Side-chain substitutions in a minibinder designed against a VRR-NUC domain protein

Target, a VRR-NUC domain protein from environmental samples: MRENFVEKKLKLAAESFRGVAIKFVSPSLTGVPDRIVILPKGKICFVELKAPRRKPSKMQRYVLRKLYRLGARVAVVDNVVTAKRLIEVLIR

Starting binder, 86 residues: SEEEEEEKELVKDANKAFKKQEKNLKKLDKEDKKQIKENGEEDDEIEKQFKIVSKFVKENLKSAKKQFKKEMKKRRKKRKKKKKSS

Modelled complex:
Amino acid sequence: MRENFVEKKLKLAAESFRGVAIKFVSPSLTGVPDRIVILPKGKICFVELKAPRRKPSKMQRYVLRKLYRLGARVAVVDNVVTAKRLIEVLIR
Amino acid sequence: SEEEEEEKELVKDANKAFKKQEKNLKKLDKEDKKQIKENGEEDDEIEKQFKIVSKFVKENLKSAKKQFKKEMKKRRKKRKKKKKSS
């Protein structure tokens, strides 16, 4: 219930800046991240919406770290305030 | 329309960013392979982890491009339906 509400607010925030926030089915064995945000000017962020119930595994950390190293953004979002702030940071 | 132009620009810019990330992945893979050799980490486990992580990252990028393309196609169809009904 609350995860759906945070997801809706993330989508609305992204769309208010002419972008999208969509469900992402990660092909990794761990299923992380589970959302992708795409904003104008080529801004791309992989988002894990459900956190932090559990620390990422060693393999998950390596995958996320490499995504970060290649220039993608990676974020963990668990509330509306953080969702809006992520969008605001990404559009800069 | 203005919406159509904004969506075209979003897709164009995102595809360009994905291409840059794919290029960066090739560069990082080369650097990581070199570092493994220089560190004497050619052991089974470390090289195996490198290959798995690189595979997953590449698949994540490819899948992100595909799923984004699918979503923008859906939005284009919805816009045409809305235009037709007005």

The binder laid two helices across a largely hydrophobic face of the target, formed by strand residues Ile22, Ile38, Ile44 and Phe46 and a helix bearing Met59, Tyr62, Val63 and Leu70. That target helix also carried the basic residues Lys58, Lys66 and Arg69. All structures and binding changes were computed, not measured in the laboratory.

In step 1, Gln49Glu was predicted to be beneficial for binding. In the binder's second helix, Gln49 had only grazed target Tyr62, whereas the glutamate formed a salt bridge with target Lys58. Adding a negative charge beside this basic helix probably explained the gain, which came despite binder Leu61 losing contact with target Leu70. The substitution was kept.

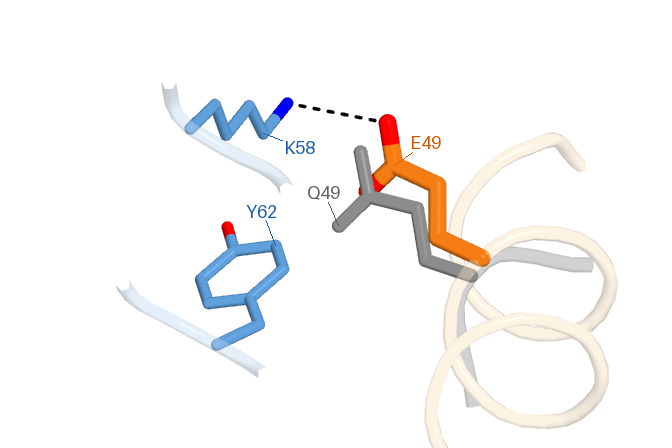
Gln49Glu with target Lys58 and Tyr62; the old side chain is gray, the new one orange and the target's residues blue. The close-ups each come from a single predicted structure, whose polar contacts are dashed; some don't hold up in repeat predictions, and the text doesn't count them.

As a result of Glu49Arg and Phe68Leu in step 2, predicted affinity decreased, and neither was kept. Arg49 lay against target Met59 and Tyr62 but could not pair with Lys58. Further along the second helix, Phe68 had covered target Val20, Ile22 and Ile38, of which the smaller leucine reached only Ile38. Either the charge reversal or the reduced packing could have been responsible.

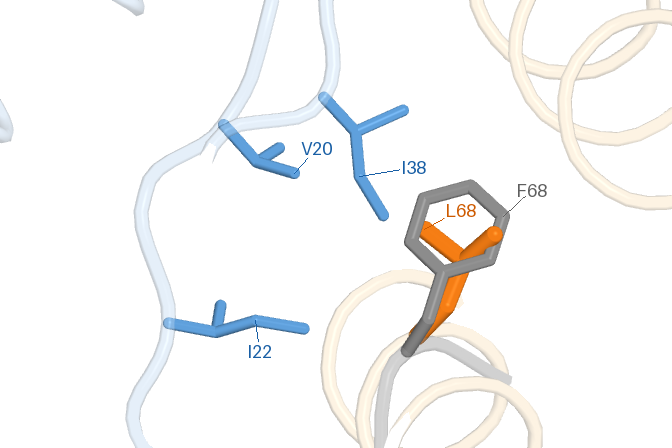
Phe68Leu with target Val20, Ile22 and Ile38.

Step 3 assessed Leu10Glu, whose modelled binding was far weaker than that of the best design so far. Leu10, in the binder's first helix, had rested on target Ile38, Leu39 and Pro40. The variant could not be placed reliably on the target, so its contacts were unknown, but a carboxylate would plausibly be costly to bury against such nonpolar residues. Leucine was retained.

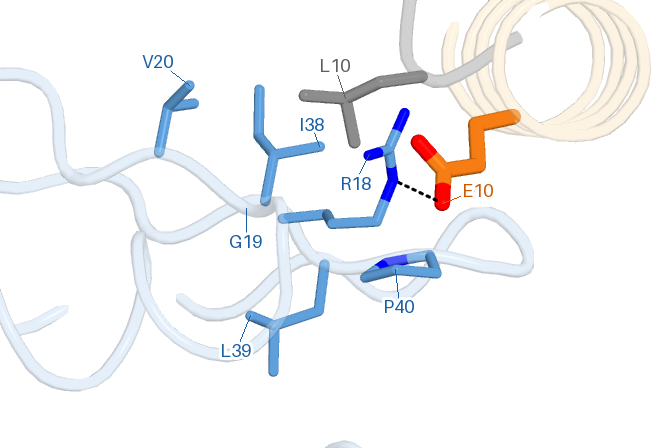
Leu10Glu near target Ile38, Leu39 and Pro40.

Step 4 evaluated Leu28Arg with Phe68Leu. This binder was predicted to bind far more weakly and was discarded. Leu28 in the first helix had packed against target Arg69 and Leu70, while the arginine scarcely reached Arg69; Leu68 again touched only target Ile38. Binder Asp29 and Asp32 also lost their salt bridges to target Lys66. A positive charge may have unsettled this basic patch, although its effect was not isolated.

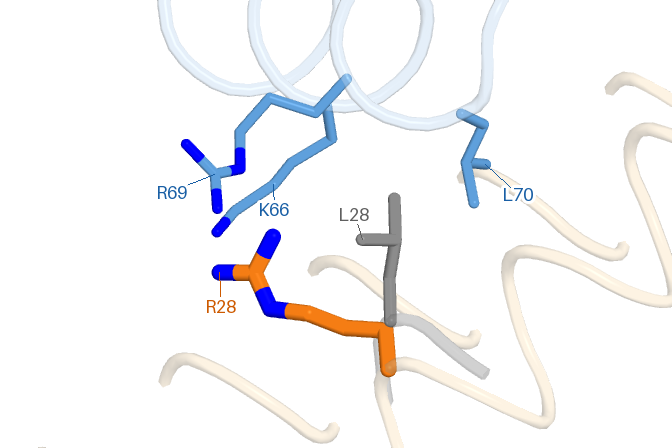
Leu28Arg with target Lys66, Arg69 and Leu70.

After Leu10Ser and Gln67Asn in step 5, the binder was expected to bind much more loosely, and both were dropped. Leu10 had contacted target Ile38, Leu39 and Pro40, and Gln67 in the second helix had contacted target Ile22 and Phe24. No dependable arrangement emerged for the variant. A small polar serine would offer little hydrophobic cover, but shortening residue 67 may also have contributed.

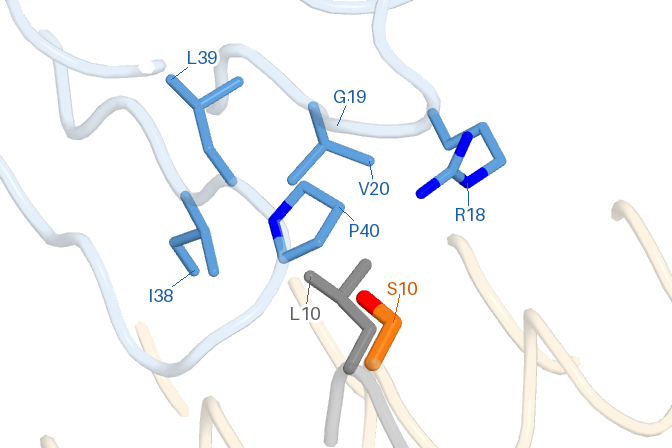
Leu10Ser near target Ile38, Leu39 and Pro40.

In step 6, Asp29Thr was computed to be detrimental relative to the best design so far. The first-helix aspartate had formed a salt bridge with target Lys66, which the neutral threonine hardly touched. A new hydrogen bond from binder Ser54 to that lysine apparently did not make up for the lost charge pair, and Asp29 stayed.

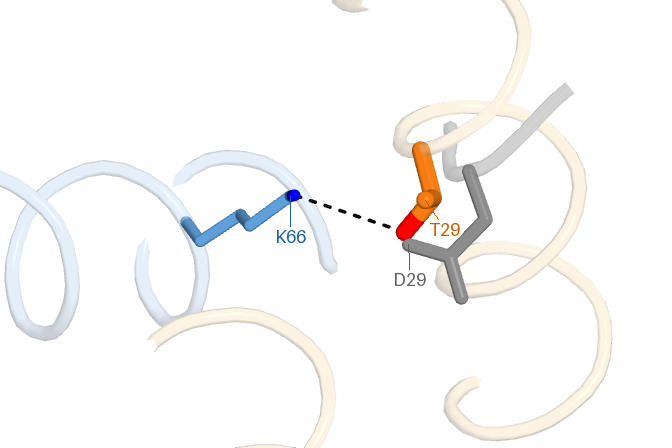
Asp29Thr with target Lys66.

For binding to the target, Asn60Ala with Ala64Gly in step 7 was predicted to be beneficial. Asn60 had touched target Phe24 and hydrogen-bonded to the backbone of Pro33; alanine instead met target Phe46. Ala64 had packed against target Phe24, Ile36 and Phe46, whereas glycine only brushed the first two. Binder Phe56 gained contacts with target Gly31 and Val32, while binder residues 59, 63 and 67 lost contacts along the target loop from Phe24 to Pro27. The smaller residues may have let the second helix settle differently. Both were carried forward, with their separate effects unresolved.

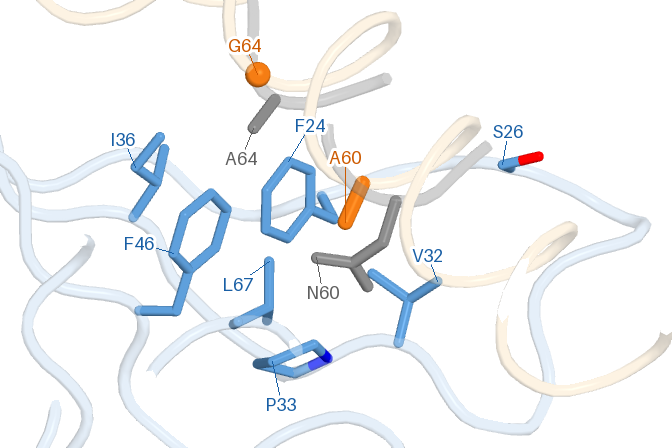
Asn60Ala and Ala64Gly among target residues including Phe24, Pro33, Ile36 and Phe46.

With Lys80Ala in step 8, predicted affinity held about level. Neither side chain, near the end of the binder's second helix, made a persistent contact with the target, consistent with a position outside the interface. The substitution was not adopted.

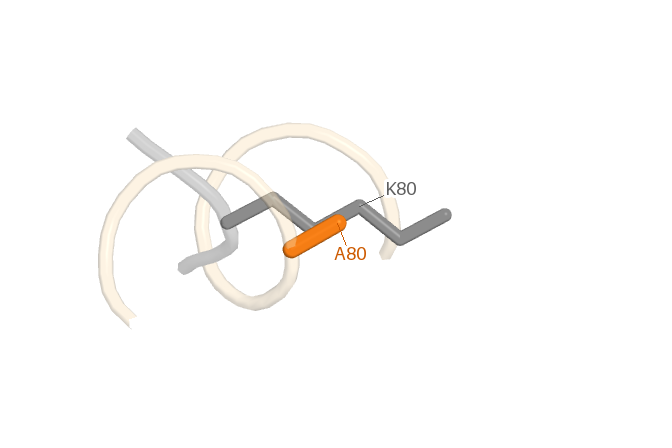
Lys80Ala, with no target residue close enough to be drawn.

Step 9 assessed Ala17Ser with Glu71Ser, and modelled binding was on par with the best design so far. Ala17 in the first helix had touched target Gly42 and Ile44; serine kept the Ile44 contact and hydrogen-bonded to the Gly42 backbone. In the second helix, Ser71 met target Ile22 as the glutamate had. Binder Gln21 lost contact with target Leu70, and binder Arg75 its salt bridge with target Glu15. Gains and losses may have balanced, and neither substitution was kept.

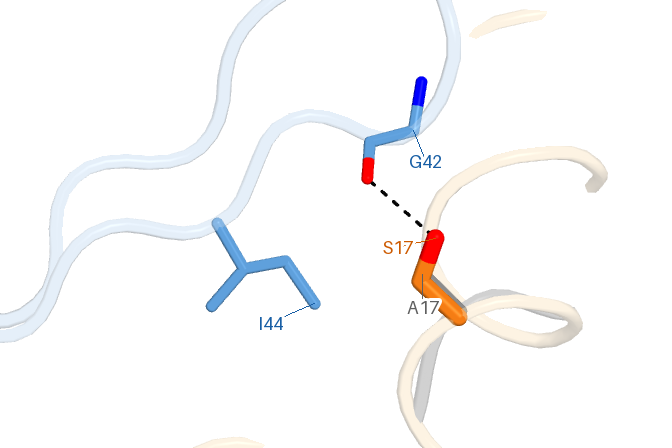
Ala17Ser with target Gly42 and Ile44.

Step 10 evaluated Glu6Tyr with Glu49Ile, a binder predicted to bind more weakly. Early in the first helix, tyrosine preserved the packing of Glu6 against target Arg18 but not its salt bridge. Glu49 by then only skimmed target Lys58 and Tyr62, and isoleucine packed against Tyr62. Removing acidic groups near basic target residues possibly outweighed that packing, and both glutamates were retained.

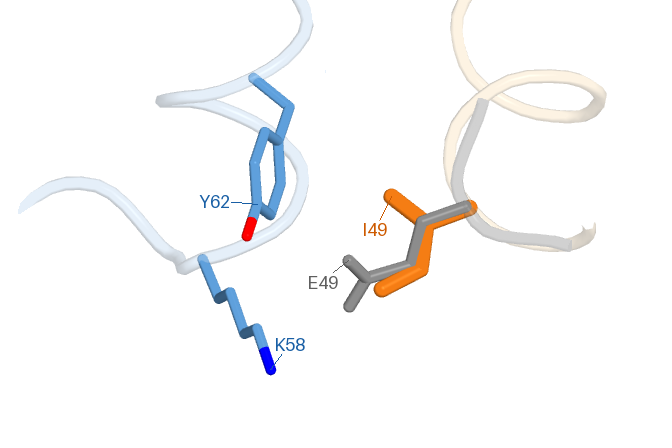
Glu49Ile with target Lys58 and Tyr62.

After Phe18Leu and Val53Ala in step 11, the binder was expected to bind far more loosely. Phe18 in the first helix had spanned target Ile36, Ile38 and Ile44, but leucine reached only Ile44. Val53 in the second helix had contacted target Met59, Tyr62, Val63 and Lys66, and alanine kept only Tyr62 and Val63. Thinner hydrophobic packing at either or both sites was the likely cause, and the pair was rejected.

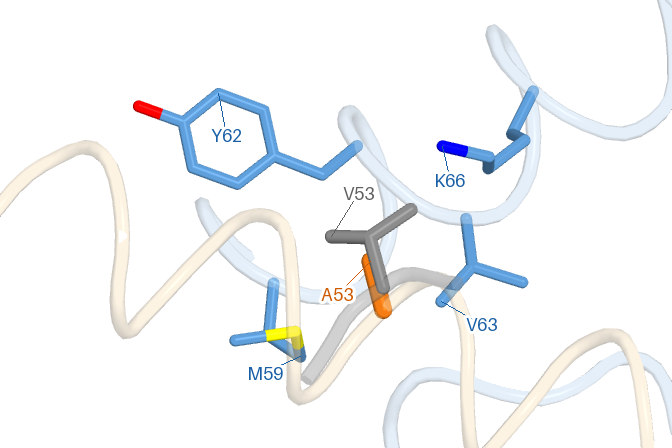
Val53Ala with target Met59, Tyr62, Val63 and Lys66.

In step 12, Leu10Ile with Leu25Val was computed to be strongly detrimental and was set aside. These first-helix leucines had rested on target Ile38 to Pro40 and on target Leu70, respectively. The variant's position on the target was too uncertain for contacts to explain the result. Both replacements were hydrophobic but branched at the beta carbon, which alters shape and generally suits a helix less well.

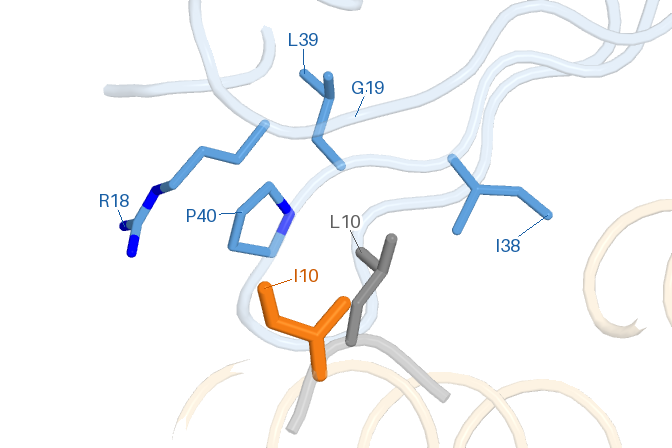
Leu10Ile near target Ile38, Leu39 and Pro40.

For binding, Leu25Val with Leu61Phe in step 13 was predicted to be highly detrimental. Val25 still touched target Leu70, and Phe61 in the second helix extended the leucine's contact with target Phe46 to Leu67 and Leu70. However, binder Asn24 lost both its packing and its backbone hydrogen bond with target Leu70. The larger ring may have crowded this region, though valine, also present in the preceding variant, could equally have been responsible. Neither was kept.

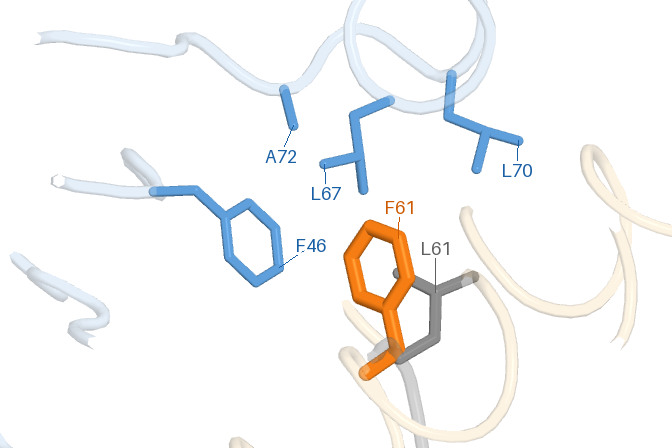
Leu61Phe with target Phe46, Leu67, Leu70 and Ala72.

Following Arg75Lys in step 14, predicted affinity was essentially unchanged. The arginine, late in the second helix, had formed a salt bridge with target Glu15, whereas lysine lay against target Val20. That bridge therefore appeared dispensable, although the substitution was not adopted.

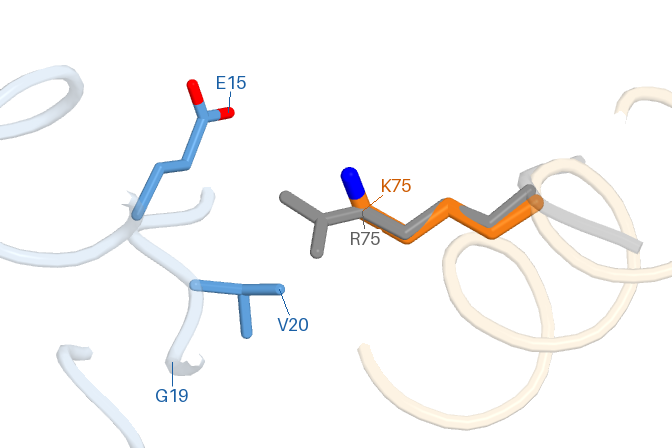
Arg75Lys with target Glu15, Gly19 and Val20.

Step 15 assessed Ala17Glu with Leu28Lys, whose modelled binding was weaker than that of the best design so far. Glu17 kept contact with target Ile44 but not Gly42, and Lys28 with target Leu70 but not Arg69. Binder Asp32 also lost its salt bridge to target Arg69. As in step 4, a cation at position 28 coincided with disrupted charge pairing nearby, although Glu17 may have shared the cost. The pair was dropped.

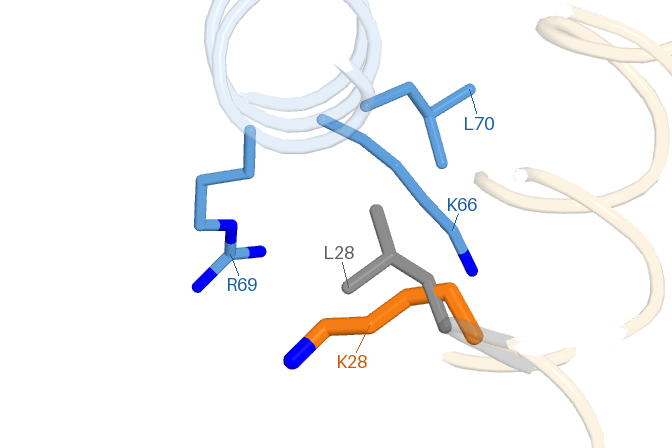
Leu28Lys with target Lys66, Arg69 and Leu70.

Step 16 evaluated Asp32Asn with Met72Arg. This binder was predicted to bind far more weakly, took up no trustworthy position and was discarded. Asp32 in the first helix had paired with target Lys66 and Arg69, while Met72 in the second had only grazed target Val20. Neutralizing the aspartate was a plausible cause, but so was adding a charge near the nonpolar strands.

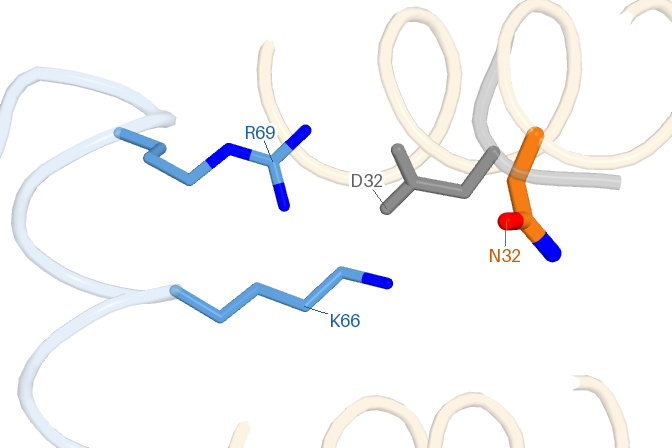
Asp32Asn, with the variant laid onto the earlier design's pose, beside target Lys66 and Arg69.

After Ala17Lys and Gln21Leu in step 17, the binder was expected to bind more tightly, and both first-helix substitutions were kept. Lys17 preserved the alanine's contacts with target Gly42 and Ile44 and added a hydrogen bond to the backbone of target Gly71. Leu21 packed against target Leu70 and Ala72, as glutamine had, and also against Gly71. The lysine's reach and the leucine's nonpolar surface could each have helped.

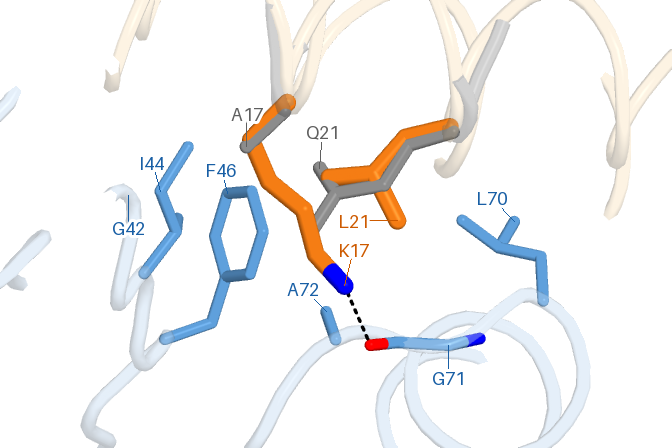
Gln21Leu and Ala17Lys among target residues including Gly42, Ile44, Leu70, Gly71 and Ala72.

The best design overall combined Ala17Lys, Gln21Leu, Gln49Glu, Asn60Ala and Ala64Gly. It was predicted to bind far better than the starting binder, with a confidently modelled interface.

Its sequence was: SEEEEEEKELVKDANKKFKKLEKNLKKLDKEDKKQIKENGEEDDEIEKEFKIVSKFVKEALKSGKKQFKKEMKKRRKKRKKKKKSS

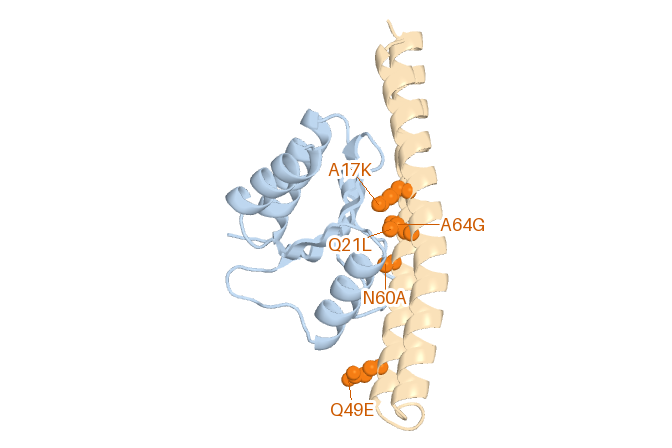
The final complex, with the target pale blue, the binder pale orange and the side chains that differ from the start as orange spheres.

Overall, the predictions favored a hydrophobic interface bordered by acidic binder residues. Leu10 and the aromatic Phe18 and Phe68 covered the target's strands, while Leu25, Leu28 and Val53 covered its helix. Acidic side chains were preferred at binder position 29, facing target Lys66, and at 49, near target Lys58; paired substitutions suggested the same for Asp32 and Glu6. The predictions also favored small residues at 60 and 64 together, and Lys17 together with Leu21, while Arg75Lys and Lys80Ala mattered little.

They disfavored glutamate at binder position 10 and loss of the charge at 29. On the less certain evidence of paired substitutions, they also argued against other replacements of Leu10, smaller side chains at 18, 25, 53 or 68, a bulkier one at 61, and a positive charge at 28 or 49, opposite the target's basic helix.